Edits to a minibinder against a bacterial HicB family antitoxin

The target was a bacterial type II toxin-antitoxin system HicB family antitoxin, possibly a single domain of it.

Target sequence: MTTKSRPKSLRLTAEVWKEGSMYTAYCRELDLASCGRTIEEAWNNLREVFQIFLKETSQKGTLKELLAEAGLMDQGDRIGRPEHFIGHLELPLPS

Starting binder sequence: GKKLAVILKIIAYMLMKNKPVPPKALKHMAKRLLKAIEEEGVSIEDVAEKLRKLIEYIKKNSNLSDDEMKILEEKVDKIIEEAKEFEKEQ

The predicted pose of the binder on its target:
């Protein structure tokens, strides 16, 4: 395990799904959303939303408070949600 | 306050960037906005005015037609309406 005195990145979760002719992207940690005509567009728009969030909250001095409120912790190289595992469960439907 | 201003800028940016806004994306934007309104202790109407002013400012930095601006204003109205509806459900 390599750790540093200051994290260099922020790790967030993004989900993308189709809604009609559009795609919605959503980050549950920060409760922020975007959309686009393709998966790639929705994803890139969400990344731009994150860039605005980081720039504005850093300039206003609220970044640390908002990350902490979202449960995002220093984990060495990055700030992110601790012990966070994502997967899909498949269950048989009743007969 | 400082948190509300950030959320307003994000919402205005997304409304300007994506002409159609899917229902669930709109709902998430409205819920996030209402949360920031409640934290600031301001009225939804005051925030609606600020959002419209912010969008007008952004219009000066883009090539929106009159028709595109009307669509944008309709999207703002829908977000505010969703926030008011969510507030009543509490």
């Amino acid at each position: 395990m390599t750790t540093k005195s200051r994290p260099k990145s922020l790790r967030l979760t993004a989900e993308v799904w189709k809604e009609g002719s559009m795609y919605t992207a959503y980050c549950r940690e920060l409760d922020l959303a975007s959309c686009g005509r393709t998966i790639e567009e929705a994803w890139n728009n969400l990344r731009e939303v994150f860039q605005i969030f980081l720039k504005e909250t850093s300039q206003k001095g609220t970044l640390k408070e908002l990350l902490a409120e979202a449960g995002l912790m220093d984990q060495g190289d990055r700030i992110g949600r601790p012990e966070h595992f994502i997967g899909h469960l498949e269950l048989p439907l009743p007969s | 306050g400082k948190k509300l201003a950030v959320i307003l800028k994000i919402i205005a940016y997304m409304l300007m960037k994506n002409k159609p806004v899917p229902p669930k994306a709109l709902k998430h934007m409205a819920k996030r906005l209402l949360k920031a309104i409640e934290e600031e202790g301001v009225s939804i109407e005051d925030v609606a005015e600020k959002l419209r002013k912010l969008i007008e400012y952004i219009k000066k930095n883009s090539n929106l037609s009159d028709d595109e601006m009307k669509i944008l204003e309709e999207k703002v109205d829908k977000i505010i309406e969703e926030a008011k509806e969510f507030e009543k459900e509490q």

All structures and binding effects were computed rather than measured.

The first design, V6T, was predicted to bind better than the starting binder. Val6, in the binder's first helix, had rested against target Phe53, Glu56, Thr57 and Lys60, whereas Thr6 touched only Glu56. A hydroxyl may suit this partly charged surface, although the contacts did not explain the gain. This design became the current lead.

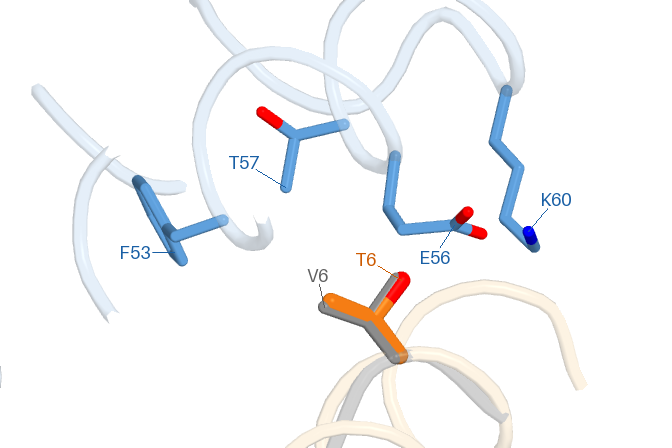
V6T beside target Phe53, Glu56, Thr57 and Lys60, with the old side chain gray, the new one orange and target residues blue. Here and below, any dashes link polar atoms that lie close in one sampled model; the text follows the consensus of the predictions, so the two can differ.

With K24S, predicted binding stayed about the same. Near the start of the second helix, serine kept lysine's contact with target Trp17 and its backbone hydrogen bond to Glu19, and traded packing on Glu19 for another hydrogen bond. Binder Ala25 lost contact with target Thr24. The edit was not retained.

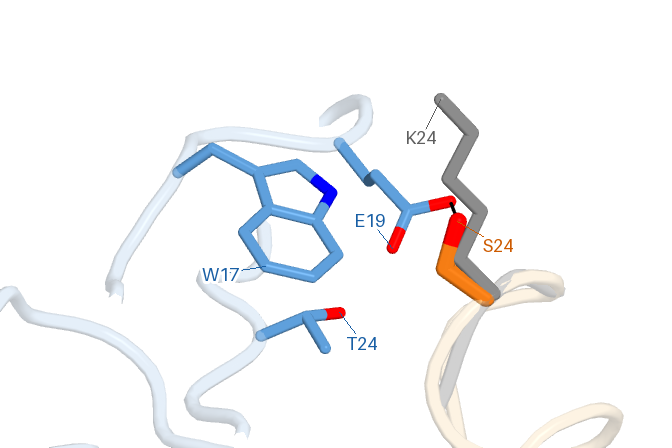
K24S with target Trp17, Glu19 and Thr24.

The predicted effect of E39R on binding was negative. Glu39, in the second helix, lay near the like charge of target Glu69, so arginine might have seemed a natural partner. The variant could not be placed reliably on the target, leaving the loss unexplained.

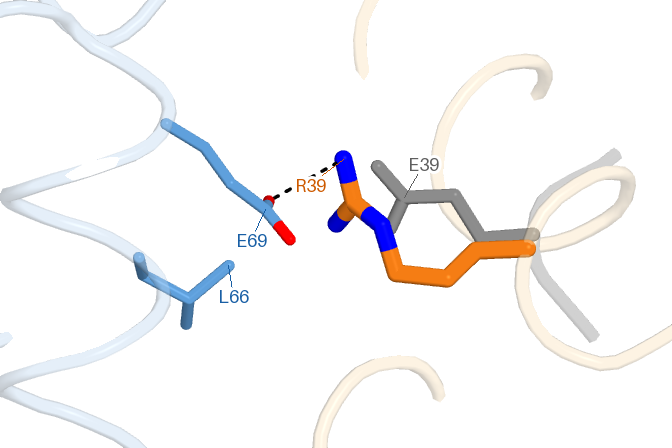
E39R with target Leu66 and Glu69.

Relative to the current lead, Y13F, K17L and K35I together were predicted to strongly disfavor complex formation, and no dependable binding geometry emerged. In the first helix, Tyr13 had hydrogen-bonded to target Glu48, while Lys17 formed a salt bridge with Glu48 and a hydrogen bond to Asn45. Binder Lys35 had no stable target contact. Removing both polar partners of Glu48 was a plausible cause, though no edit was isolated.

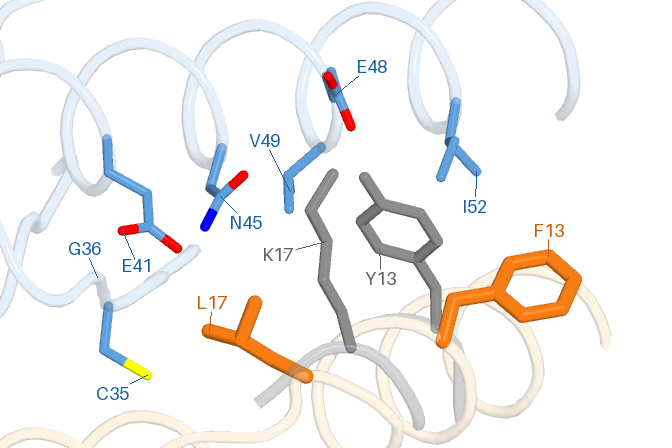
Y13F and K17L laid onto the earlier design's pose, with target Cys35, Gly36, Glu41, Asn45, Glu48, Val49 and Ile52.

Modelling R32K suggested much poorer binding, with the binder's position left uncertain. Arg32, in the second helix, had hydrogen-bonded to the backbone of target Leu30 and lain against Asp31. Since lysine preserves the charge, the reach and hydrogen-bonding geometry of arginine's guanidinium group probably mattered.

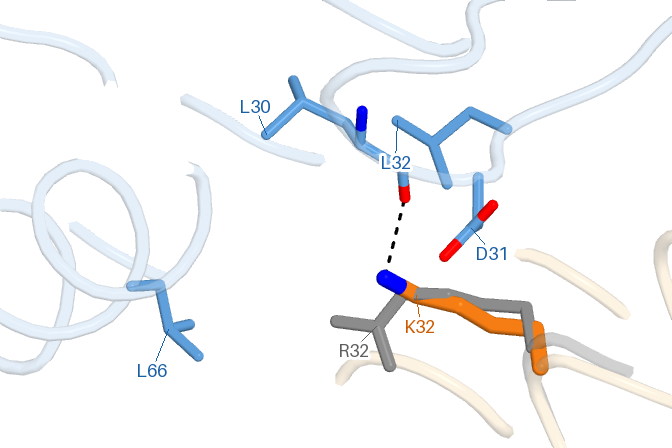
R32K with target Leu30, Asp31, Leu32 and Leu66.

With K2Y, I10V and A25R, the binder was predicted to bind far worse and could not be docked with confidence. Lys2 had hydrogen-bonded to the backbone of target Lys60, Ile10 had packed against target Val49, Ile52 and Phe53, and Ala25 had sat against target Thr24. Valine may have underfilled the hydrophobic patch, or arginine crowded the target's strands, but these effects could not be separated.

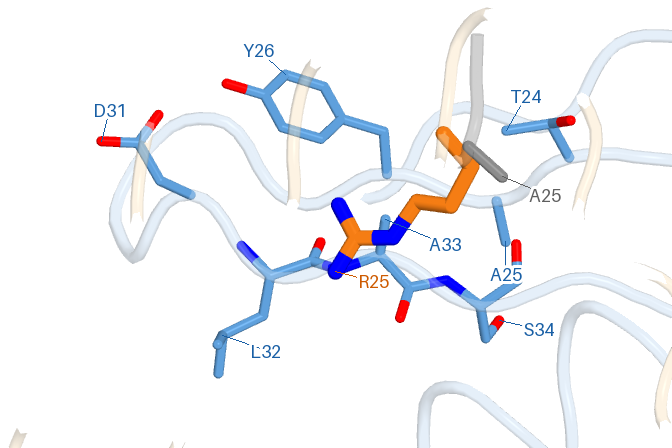
A25R laid onto the earlier design's pose, with target Thr24, Ala25, Tyr26, Asp31, Leu32, Ala33 and Ser34.

The computed effect of Y13H with P20A was strongly positive. His13 kept tyrosine's hydrogen bond to target Glu48 and its packing on Glu48 and Ile52, giving up Val49. Ala20, in the loop between the first two helices, touched target Met22 as proline had. Binder Thr6, Asn18 and Val21 gained contacts with target Phe53, Met22 and Cys35, respectively, while binder Met14 lost Val49. A smaller polar ring or a more flexible loop may have improved the fit. Both edits entered the current lead.

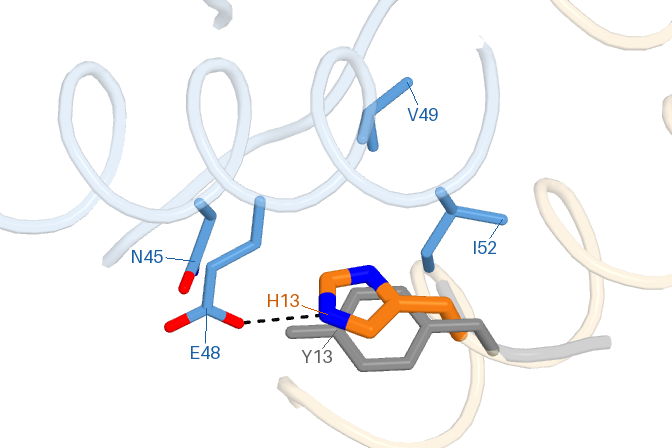
Y13H with target Asn45, Glu48, Val49 and Ile52.

Compared with that lead, K3L with I10V seemed, in the prediction, to greatly disfavor complex formation. Leu3 packed on target Phe53 and Leu66 but could not make lysine's salt bridges to Glu65 and Glu69. Val10 kept target Val49 and Ile52 but no longer reached Leu32 or Phe53, and binder Lys2 lost its hold on target Lys60. Weaker charge pairing and thinner hydrophobic packing could both have contributed.

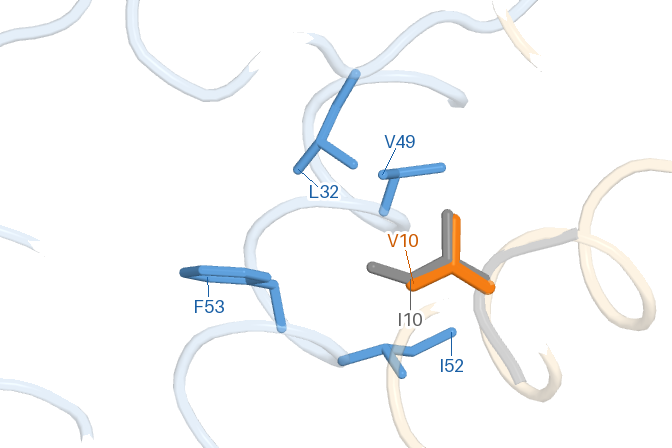
I10V with target Leu32, Val49, Ile52 and Phe53.

Evaluating A20E suggested better binding in the model. Glutamate lay against target Met22 just as alanine had, with no new salt bridge or hydrogen bond, so the contacts offered no explanation. The edit was carried into the current lead.

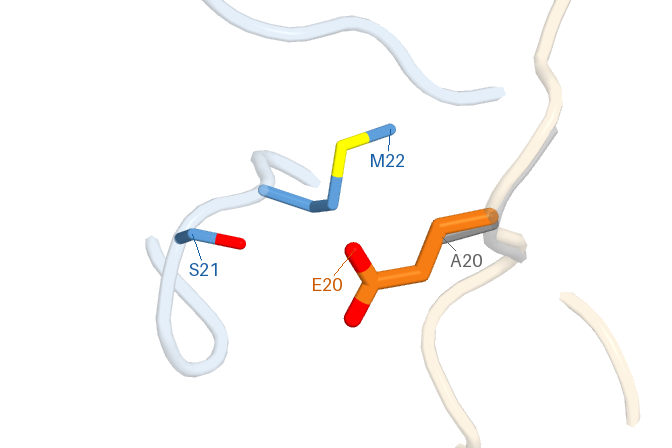
A20E with target Ser21 and Met22.

As for A25H, the binder ended up with much weaker predicted binding. Ala25 had touched target Thr24, whereas histidine lay against Ala33, Ser34 and Cys35. Binder His28 gained hydrogen bonds to target Asp31, but in the first helix Lys3, Ile10 and His13 lost packing on target Glu65, Leu32 and Glu48, respectively. A bulky residue here may have shifted the binder, consistent with the earlier design containing A25R.

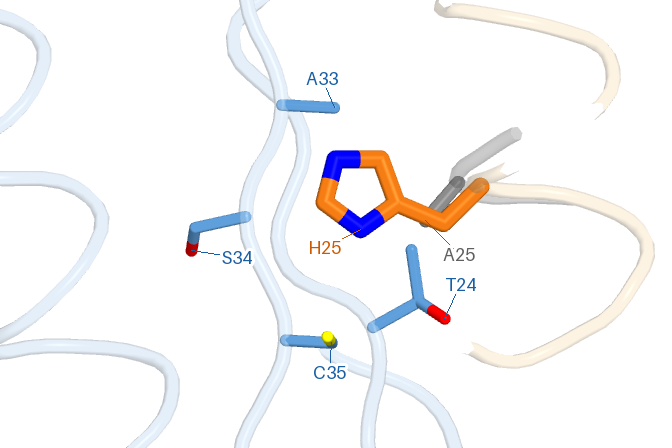
A25H with target Thr24, Ala33, Ser34 and Cys35.

The modelled effect of K24L with R32Y was strongly negative. Leu24 preserved lysine's contacts with target Trp17 and Glu19. Tyr32 packed on target Leu32 but lost arginine's hydrogen bond to the Leu30 backbone and its contact with Asp31. Binder Lys2 also left target Lys60 for a salt bridge with Glu65. Given the R32K result, losing arginine was the likelier cause.

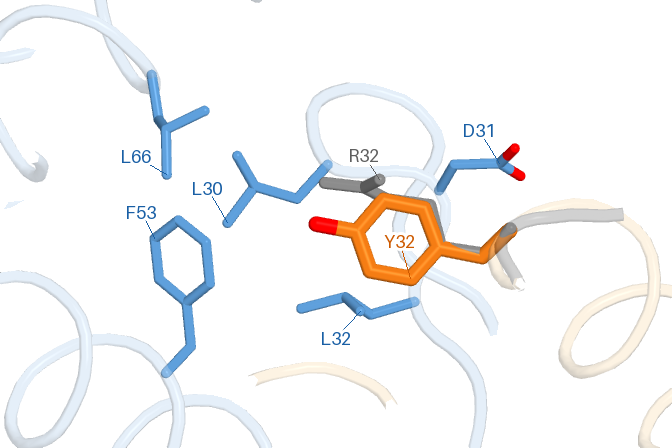
R32Y with target Leu30, Asp31, Leu32, Phe53 and Leu66.

Relative to the current lead, M29N was predicted to strongly disfavor complex formation. Met29, in the second helix, had packed on target Leu32 and Ala33, while asparagine made no lasting contact. Binder Lys3 and Ala25 also lost target Glu65 and Thr24, respectively. A short polar side chain appeared poorly suited to this nonpolar stretch of strand.

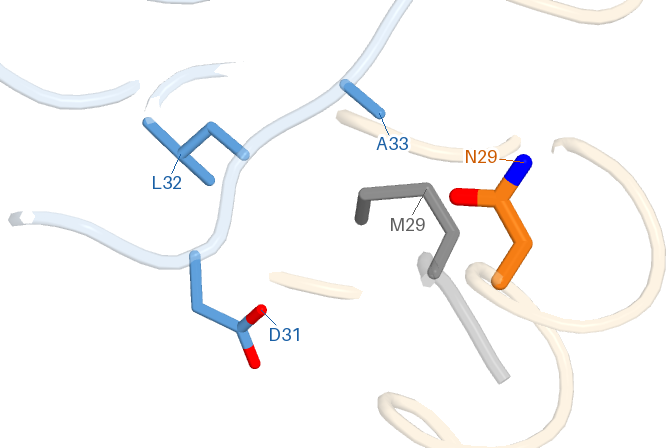
M29N with target Asp31, Leu32 and Ala33.

Calculations on I10M, R32G and K35I together suggested far poorer binding and gave no reliable arrangement of the complex. Flexible methionine replaced the branched Ile10 at the target's hydrophobic patch, glycine removed the side chain that reached target Leu30 and Asp31, and binder Lys35 had made no persistent contact. The loss of Arg32 might have sufficed, so little could be concluded about the other edits.

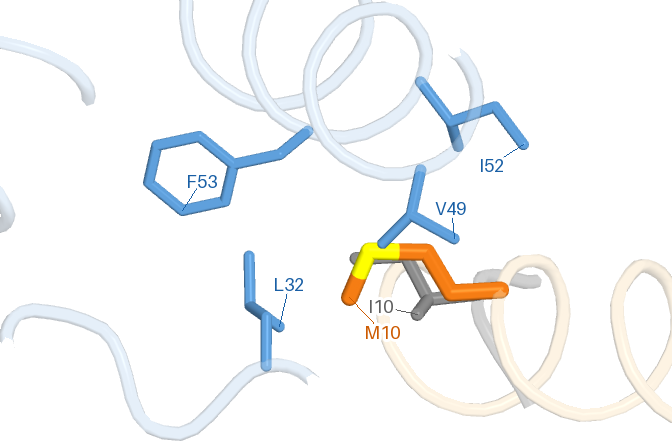
I10M with target Leu32, Val49, Ile52 and Phe53.

When E39R was tried on the current lead, the binder again ended up with worse predicted binding. This time Arg39 formed a salt bridge with target Glu69 in place of the like-charge pairing. That apparently favorable exchange did not account for the outcome.

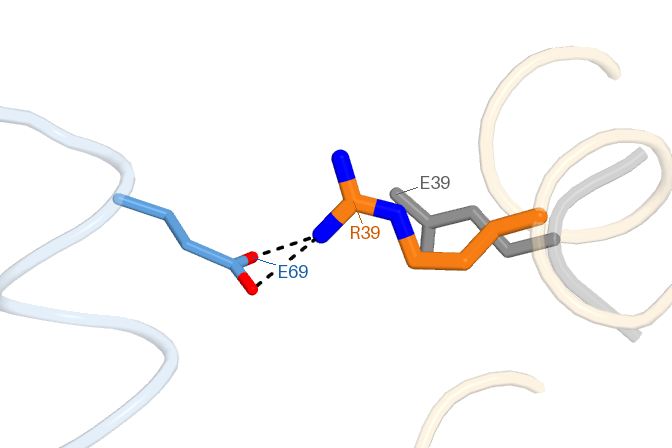
E39R with target Glu69.

The predicted effect of K31R was roughly neutral. Binder Lys31, in the second helix, had no consistent target contact, and arginine formed a salt bridge with target Asp31. Such a bridge may barely repay the cost of shedding water from both charges. The lead was unchanged.

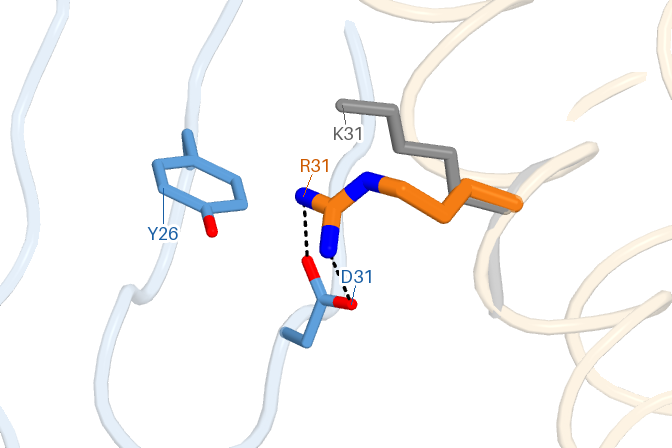
K31R with target Tyr26 and Asp31.

Against the current lead, K2G, K24S and H28I together were predicted to favor complex formation. Gly2 only grazed target Lys60, giving up lysine's hydrogen bond and its contact with Thr62. Ser24 again added a hydrogen bond to target Glu19. Ile28, in the second helix, kept histidine's contact with target Tyr26 and also reached Ala33, while binder Lys3 and Ala25 lost packing on target Glu65 and Thr24. Because K24S alone had been neutral, the gain may have come from nonpolar packing at position 28 or from K2G. All three edits were carried forward.

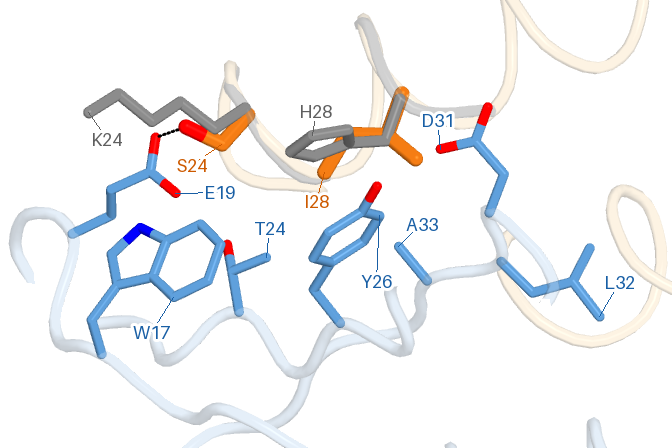
K24S and H28I with target Trp17, Glu19, Thr24, Tyr26, Asp31, Leu32 and Ala33.

Modelling G1D with N63G suggested essentially unchanged binding. Neither position, one at the binder's N-terminus and one in a loop, engaged the target stably before or after, although binder Ser24 gained contact with target Thr24. Neither edit was kept.

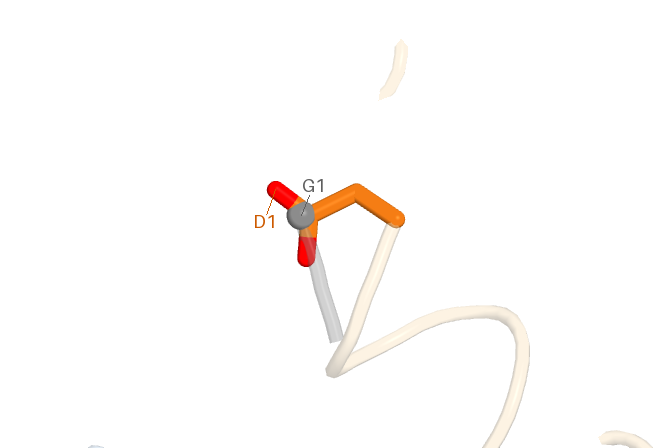
G1D, with no target residue close enough to be drawn.

As for M29N on the updated lead, predicted binding was again worse. Asn29 now hydrogen-bonded to the backbone of target Ala33 but lacked methionine's packing on Leu32 and Ala33. Among other shifts, binder Ile10 lost target Leu32 and Val21 lost Cys35. The hydrogen bond apparently did not make up for the lost nonpolar contact.

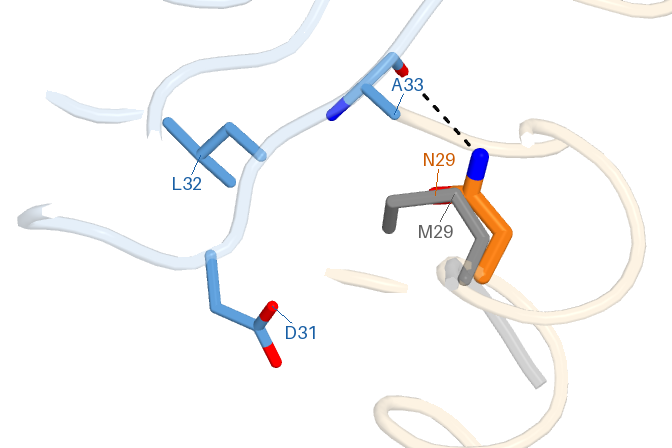
M29N with target Asp31, Leu32 and Ala33.

The computed effect of P23E was about neutral. Pro23, at the start of the second helix, had only brushed target Glu19. Glu23 made a backbone hydrogen bond to it, possibly offset by bringing two acidic residues together. The edit was not adopted.

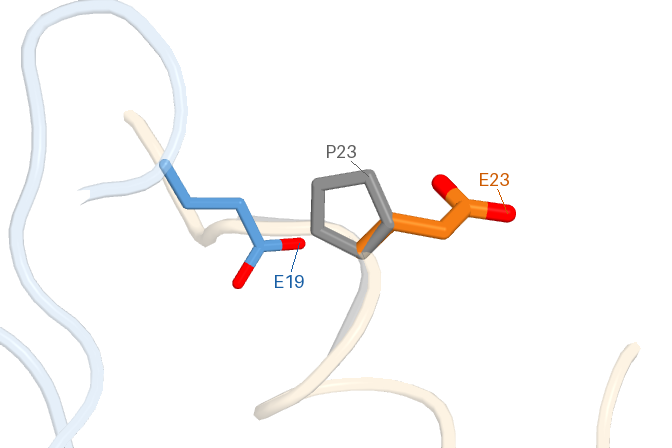
P23E with target Glu19.

The best design overall carried K2G, V6T, Y13H, P20E, K24S and H28I. It was predicted to bind far better than the starting binder, with a confidently modelled interface.

Final binder sequence: GGKLATILKIIAHMLMKNKEVPPSALKIMAKRLLKAIEEEGVSIEDVAEKLRKLIEYIKKNSNLSDDEMKILEEKVDKIIEEAKEFEKEQ

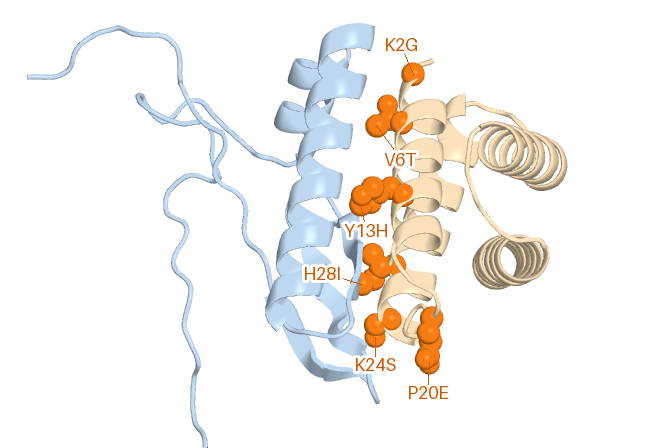
The final complex, with the target pale blue, the binder pale orange and side chains differing from the start as orange spheres.

Along the binder's first helix, the predictions favored isoleucine at position 10 against target Leu32, Val49 and Ile52, and threonine at position 6 beside Phe53 and Glu56. Around these, Lys3 and Lys9 paired with target Glu69 and Glu56, while His13 and Lys17 supplied polar partners for Glu48. Designs that changed position 10 or made positions 3, 13 or 17 nonpolar fared poorly, though always in combination with other edits.

Facing the target's strands, binder Asn18, Val21 and Pro22 gathered around Cys35, and Ser24 hydrogen-bonded to Glu19. The predictions favored glutamate at position 20, a small residue at 25 and nonpolar side chains at 28 and 29 against target Tyr26, Leu32 and Ala33, with firmer evidence for Met29 than for Ile28. They also favored arginine at position 32 to reach the target's Leu30 backbone. They argued against replacing Arg32 even with lysine, adding bulk at 25, or placing asparagine at 29 or arginine at 39. New salt bridges at the margins brought no predicted benefit.